# Fitting a nanobody to a surface of mixed character

How do you cover an oily patch on a protein when charged side chains crowd its edges? Burying hydrocarbon is generally favorable, but a charge stripped of water needs a partner. This was the problem posed by a largely helical site on the CSN8/PSMD8/EIF3K domain-containing protein of Lasiosphaeria ovina. Every structure and binding outcome here was estimated by computation, and none was measured.

The target sequence: MSLNAGRCSFEIKVVTLLGPSNLRCWEASLYCSLEAMRLEEYIEDMVGEPADDHAKEQWRSDRAFVKAVIYQSLSQPVQEKLAAYGWNPRTEKDPYVLFVLIKRVAPLITQQAAWSSIA

The starting nanobody: QVQLVESGGGLVQAGGSLRLSCAASGRLESIADVGWFRQAPGKERDIVAAIFWKSDKTYYADSVKGRFTISRDNAKNTVYLQMNSLKPEDTAVYYCNADSRRRGLLYDYDSWGQGTQVTVSS

Backbone model:
């Protein structure tokens, strides 16, 4: 019964990151969501590639999943700022790098930019 | 606690070069990355470049790519920003700031040093 609860259709929602106004709430929401899936270590530090080939496949899958959860929680202004700063989902695979970059760029989003994305 | 001190700013003509330094002291084991930021008169502070402490991965704002290079010297615990082909629009106060790699919800977005002034005359 728990097999489908691991990663599929699980209704854990991270609040949408708008910018500096909700950065702390977003981070807490993200941490709690990942902790529920036992993936929170991917935003605490880089998780190195394991030596075992089977563990490598799980590691690649977990990294991609955490990166997707993080990226899908971002408002368009935050996504645009990341791209302008050179982050590229095709070349940067590490979710920790993404998480750290968000904390660098999100405080720089202006109130006007955040509001104009609502349309 | 990590303490960062910026230096190396000055007055330079357009097309010139400067090298900024960011000397780190304190609990260096906690550093995730070091970023350079700048704030021009009448503008918001913006990110310029970042270097990740463990991996040496680097990221640059589009406006400085190809002209600025961030690097570090582990022996001196210092991060550098080499600024080449400077333009008047690069005039700003430059700041460096480190982020933590440890678990926690608190991030030091309000802890900025005095910065170092860079002025590029045309």
């Amino acid at each position: 019964m728990s097999l489908n609860a691991g990663r599929c259709s699980f209704e854990i929602k991270v609040v949408t990151l708008l910018g500096p106004s909700n950065l702390r709430c977003w981070e807490a929401s993200l941490y709690c969501s990942l902790e529920a899936m036992r993936l929170e270590e991917y935003i605490e530090d880089m998780v190195g590639e394991p030596a075992d080939d089977h563990a490598k496949e799980q590691w690649r899958s977990d990294r991609a999943f955490v990166k997707a959860v993080i990226y899908q929680s971002l408002s368009q202004p935050v996504q645009e700022k990341l791209a302008a700063y050179g982050w590229n989902p095709r070349t940067e695979k590490d979710p920790y790098v993404l998480f750290v970059l968000i904390k660098r760029v999100a405080p720089l989003i202006t109130q006007q930019a955040a509001w104009s994305s609502i349309a | 606690q990590v303490q960062l001190v910026e230096s190396g700013g000055g007055l330079v003509q357009a097309g010139g070069s400067l090298r900024l330094s960011c000397a780190a002291s304190g609990r260096l084991e906690s550093i995730a990355d070091v970023g350079w930021f700048r704030q021009a008169p009448g503008k918001e502070r913006d990110i310029v470049a970042a270097i990740f402490w463990k991996s040496d991965k680097t990221y640059y704002a589009d406006s400085v790519k190809g002209r600025f290079t961030i690097s570090r010297d582990n022996a001196k615990n210092t991060v550098y920003l080499q600024m080449n082909s400077l333009k008047p629009e690069d005039t700003a106060v430059y700041y460096c700031n480190a982020d933590s790699r440890r678990r926690g919800l608190l991030y030091d977005y309000d802890s900025w040093g005095q910065g170092t002034q860079v002025t590029v005359s045309s």

Numbering runs sequentially along each chain, without an antibody scheme. In each round, a script mutated the template, meaning the best design so far. Mutated residues always belong to the nanobody, and I will label their partners as the target's.

## Isoleucine in place of Ala32, alanine in place of Ser100, arginine in place of Leu106

Predicted binding was essentially unchanged, so the template stayed. In CDR1, Ile32 packed against target Tyr96 and Val100, where alanine had only grazed the tyrosine. In CDR3, Arg106 made glancing contacts, as leucine had, and position 100 remained unengaged.

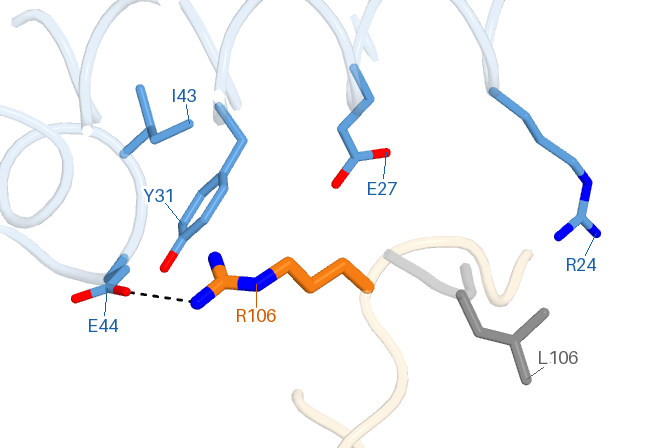
Arginine in place of Leu106 near target Glu27, Tyr31 and Glu44, with the old side chain gray, the new one orange and target residues blue. These views use one predicted model apiece and draw its polar contacts as dashes; only those that persist from model to model count as bonds in the text.

## Tryptophan in place of Val34, tyrosine in place of Phe52, alanine in place of Ser100

The calculation disfavored this variant and could not place it reliably. Phe52, in CDR2, had rested on target Val97, Val100 and Leu101, while Val34 had brushed target Arg104. Added bulk or a buried hydroxyl might have interfered.

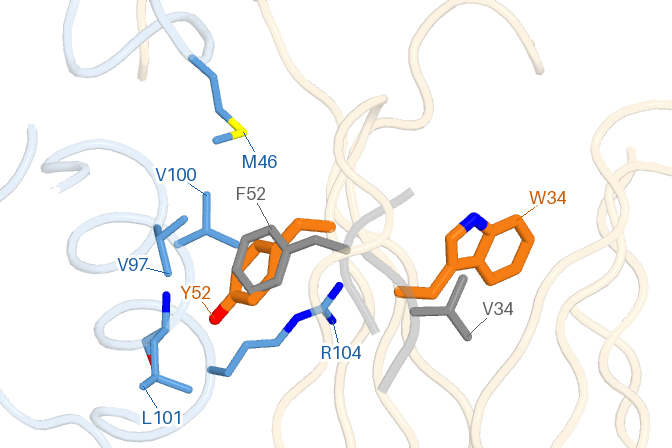
Tyrosine in place of Phe52 and tryptophan in place of Val34, with target Val97, Val100, Leu101 and Arg104.

## Glutamate in place of Ser55, aspartate in place of Leu106

Expected affinity hardly moved, and neither mutation was kept. Glu55, in CDR2, lay against target Met46 just as serine had, and Asp106 lost leucine's faint contact. Neither acid found a charged partner.

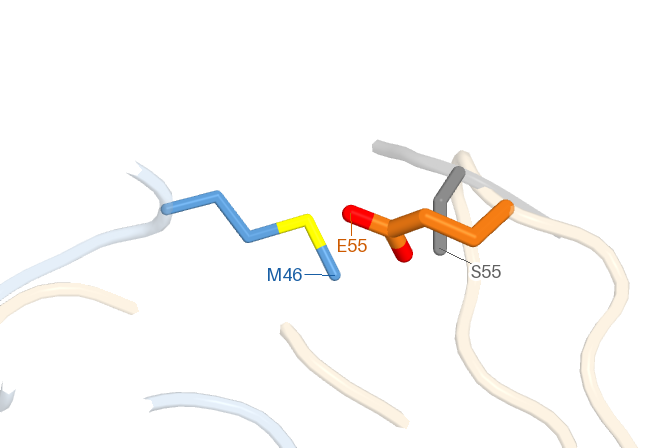
Glutamate in place of Ser55, beside target Met46.

## Serine in place of Arg102, histidine in place of Tyr109

By the model, these CDR3 mutations left binding about as likely as before. The previously idle position 102 now skimmed target Lys103, while His109 lost tyrosine's packing on target Pro107, apparently a dispensable contact.

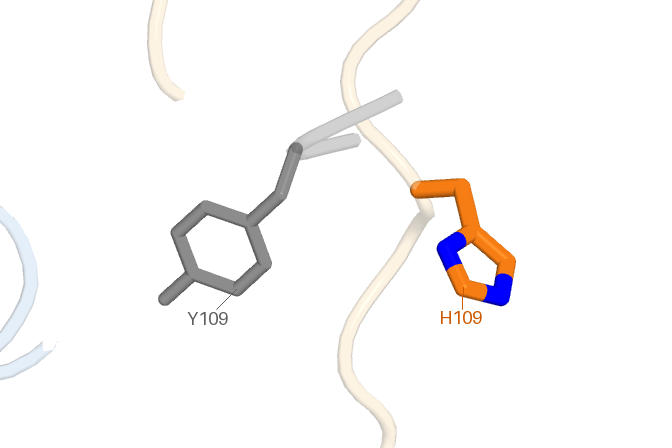
Histidine in place of Tyr109, with the old binder overlaid on the new pose and no target residue close enough to draw.

## Alanine in place of Phe52, glutamate in place of Tyr59, aspartate in place of Asn97

This design was much less likely to bind, by the model, and had no dependable pose. Tyr59, in CDR2, had packed on target Tyr85, Val97 and Leu101 and hydrogen-bonded to target Glu92. Asn97, in CDR3, had hydrogen-bonded to target Arg104. Removing both Phe52 and Tyr59 probably uncovered the hydrophobic patch.

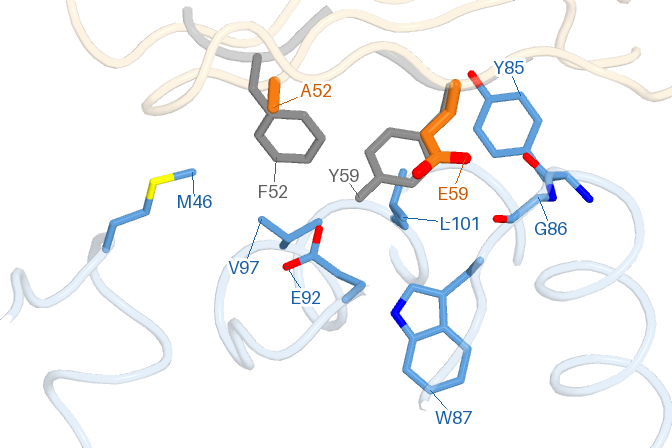
Glutamate in place of Tyr59 and alanine in place of Phe52, overlaid on the earlier pose with target Tyr85, Glu92, Val97 and Leu101.

## Glutamate in place of Asp33, glycine in place of Asp56

The calculation favored this pair, and it became the template. Glu33, in CDR1, kept aspartate's packing on target Val100 and salt bridge to target Arg104, trading a backbone hydrogen bond for packing against that arginine. The longer side chain may have fitted better, although position 56, without steady contacts before or after, could also have contributed.

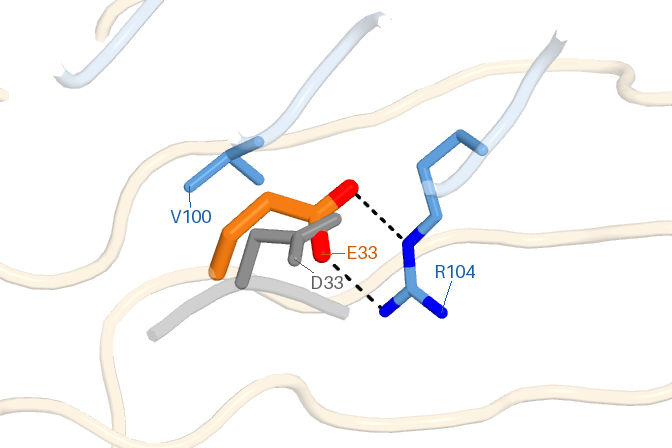
Glutamate in place of Asp33, with target Val100 and Arg104.

## Leucine in place of Ala32, tyrosine in place of Leu106

Predicted binding was reduced, and the template stood. Both residues at 32 packed on target Tyr96. Leu106 had by now settled against target Glu27 and Phe99, whereas tyrosine packed only on target Ala28. Backbone hydrogen bonds to target Tyr85 also disappeared, suggesting a wider disturbance.

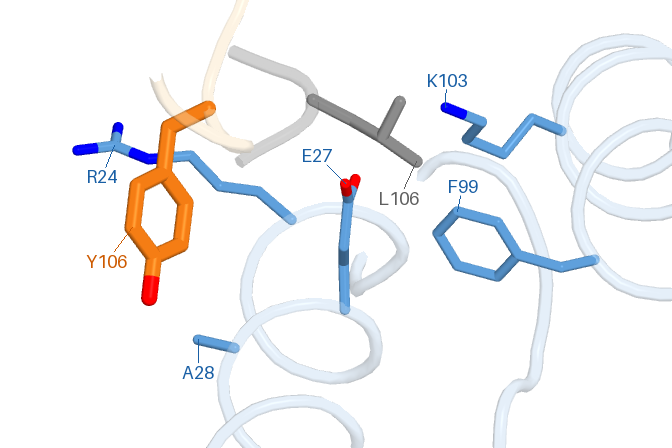
Tyrosine in place of Leu106, with target Glu27, Ala28 and Phe99.

## Aspartate in place of Tyr59, histidine in place of Leu105

The result was expected to be a far weaker binder, with no trustworthy pose. Leu105, in CDR3, had scarcely reached the target, so suspicion fell on position 59. Aspartate could not reproduce the ring's broad packing and might repel target Glu92.

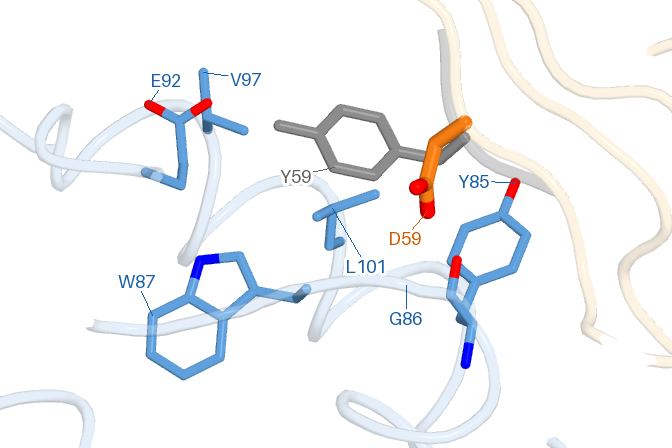
Aspartate in place of Tyr59, overlaid on the earlier pose with target Tyr85, Glu92, Val97 and Leu101.

## Leucine in place of Phe52, tryptophan in place of Asp99

These mutations were expected to reduce affinity and were dropped. Leu52 held only target Val97, giving up target Met46, Val100 and Leu101. In CDR3, Trp99 exchanged a salt bridge to target Lys103 for packing on that lysine and target Arg104. Either loss could have mattered.

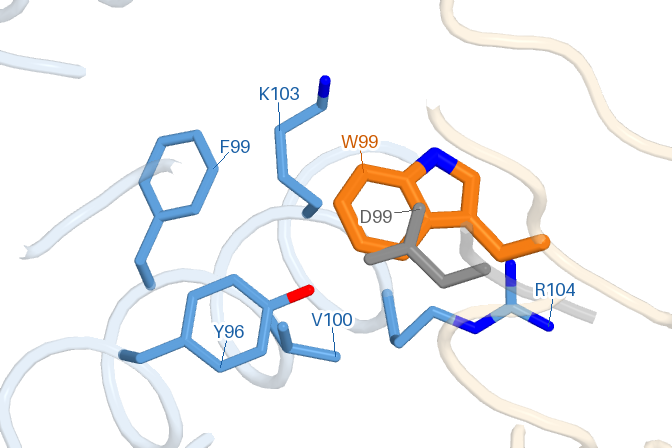
Tryptophan in place of Asp99, with target Val100, Lys103 and Arg104.

## Phenylalanine in place of Asp99, threonine in place of Leu105, arginine in place of Leu106

Predicted binding was greatly improved, and all three entered the template. Phe99 gave up the salt bridge and lay against target Val100, Lys103 and Arg104; long basic side chains offer a ring plenty of hydrocarbon. Arg106 left leucine's partners to pack on target Tyr31 and form salt bridges with target Glu35 and Glu44. Thr105 made no lasting contact.

Remember that arginine at 106 had formed no such bridges in the first round. Its value probably depended on the surrounding residues.

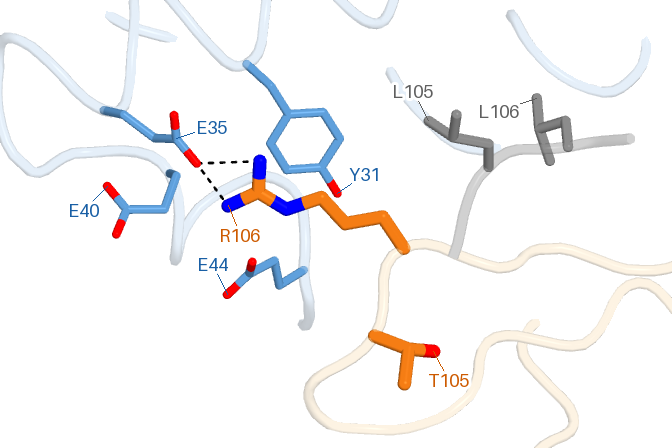
Arginine in place of Leu106 and threonine in place of Leu105, with the old binder overlaid on the new pose near target Tyr31, Glu35 and Glu44.

## Tryptophan in place of Phe52, lysine in place of Arg106, serine in place of Asp110

The calculation strongly disfavored this combination. Trp52 reached target Met46 and Tyr96 but lost target Leu101. Lys106 kept none of arginine's contacts, perhaps because its smaller charged group could not span two glutamates. Ser110, in CDR3, surrendered a salt bridge to target Arg104.

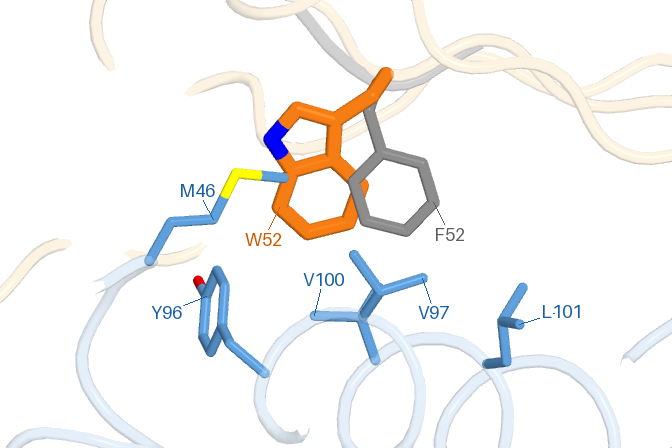
Tryptophan in place of Phe52, with target Met46, Tyr96, Val97, Val100 and Leu101.

## Isoleucine in place of Phe99, asparagine in place of Asp108

By the model, this variant was less likely to bind. Ile99 still packed on target Val100 and Arg104 but missed target Lys103. Asn108, also in CDR3, escaped the like charge of target Glu27 but lost its salt bridge to Lys103. Abandoning that lysine twice over was a plausible cost.

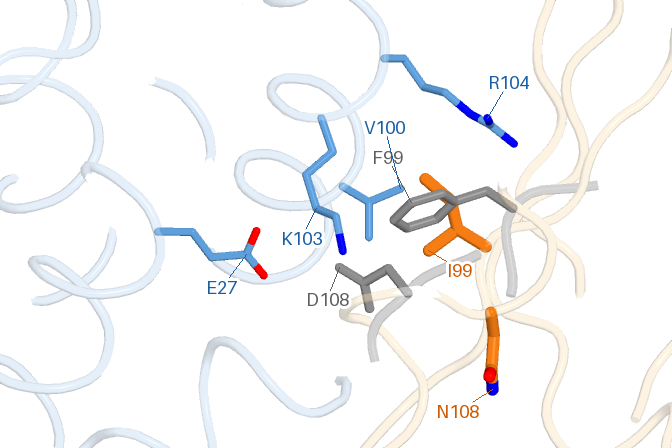
Isoleucine in place of Phe99 and asparagine in place of Asp108, with target Glu27, Val100, Lys103 and Arg104.

## Tyrosine in place of Phe52, glycine in place of Lys57, tryptophan in place of Arg106

Expected affinity fell sharply, leaving the template in place. Like tryptophan before it, Tyr52 gained target Met46 and Tyr96 while losing target Leu101. Gly57, in CDR2, forfeited the salt bridge to target Glu92. Trp106 packed on target Glu27, Ala28 and Tyr31, which apparently could not make up for arginine's lost bridges and the other changes.

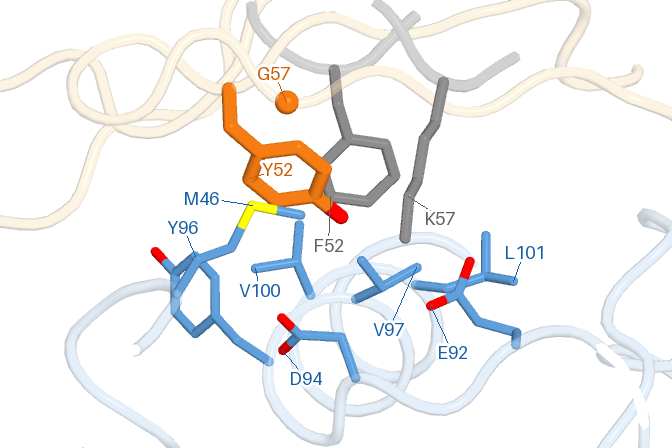
Tyrosine in place of Phe52 and glycine in place of Lys57, with target Met46, Glu92, Tyr96 and Leu101.

## Valine in place of Ala50, phenylalanine in place of Asp108

The calculation showed no real preference, and the template was retained. Val50, in CDR2, lost alanine's packing and backbone hydrogen bond with target Tyr85. Phe108 swapped aspartate's mixed charge interactions for packing on target Phe99 and Val100. Gains and losses may have cancelled.

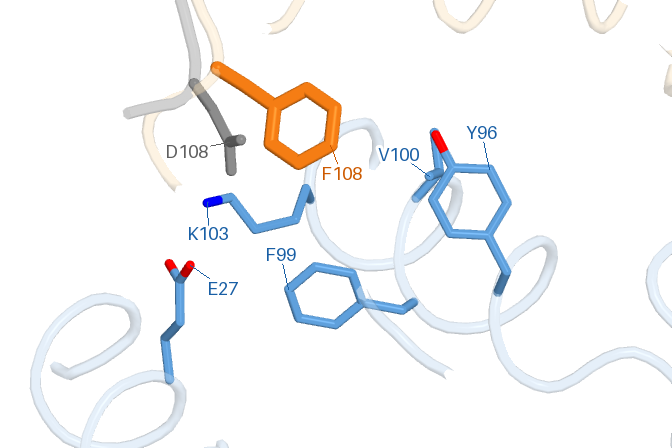
Phenylalanine in place of Asp108, with target Glu27, Phe99, Val100 and Lys103.

## Arginine in place of Ala32, isoleucine in place of Glu33

This pair was expected to enhance affinity and was carried forward. Where alanine had just touched target Tyr96, Arg32 packed on it and hydrogen-bonded both to it and to the backbone of target Ile43 and Glu44. Ile33 kept the packing on target Val100 and Arg104 without the salt bridge, suggesting that charge there was not essential.

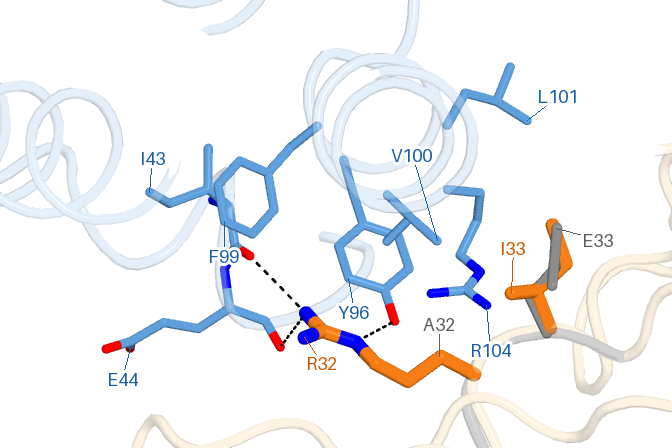
Isoleucine in place of Glu33 and arginine in place of Ala32, with target Ile43, Glu44, Tyr96, Val100 and Arg104.

## Aspartate in place of Ile33, leucine in place of Phe99, threonine in place of Asp108

Predicted binding was greatly reduced, and the mutations were discarded. Asp33 restored the salt bridge to target Arg104, but both it and Leu99 lost packing on that arginine. Thr108 offered target Lys103 a hydrogen bond instead of a salt bridge. Framework backbone bonds to target Ala84 and Tyr85 also vanished, so the damage may have spread.

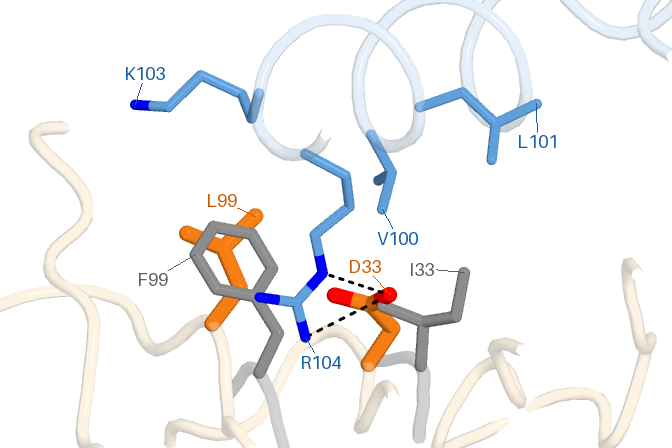
Aspartate in place of Ile33 and leucine in place of Phe99, with target Val100, Lys103 and Arg104.

## What this target wants from a binder

The best design carried Arg32, Ile33, Gly56, Phe99, Thr105 and Arg106. It had a confidently modelled interface and was expected to be a far stronger binder than the starting nanobody.

Its sequence: QVQLVESGGGLVQAGGSLRLSCAASGRLESIRIVGWFRQAPGKERDIVAAIFWKSGKTYYADSVKGRFTISRDNAKNTVYLQMNSLKPEDTAVYYCNAFSRRRGTRYDYDSWGQGTQVTVSS

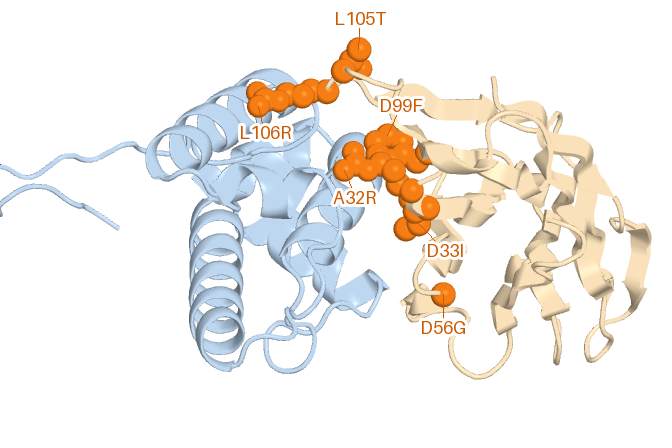
The final complex, with the target pale blue, the nanobody pale orange and side chains that differ from the start as orange spheres.

Because mutations always came in groups, individual roles remain inferences. The predictions favored binder Phe52 and Tyr59 over the hydrophobic patch around target Val97 and Leu101, with Ile33 and Phe99 packing along target Arg104. At the edges, they favored binder Arg106 facing target Glu35 and Glu44, and Arg32 reaching target Tyr96 and nearby backbone. The binder also retained salt bridges from Lys57 to target Glu92 and from Asp110 to target Arg104, along with backbone bonds to target Ala84 and Tyr85.

The calculation disfavored every variant that replaced binder Phe52, put an acid at 59, or exchanged an established Phe99 or Arg106. Avoid those changes, keep aromatic rings on the oily center, and give the acidic rim long, basic partners.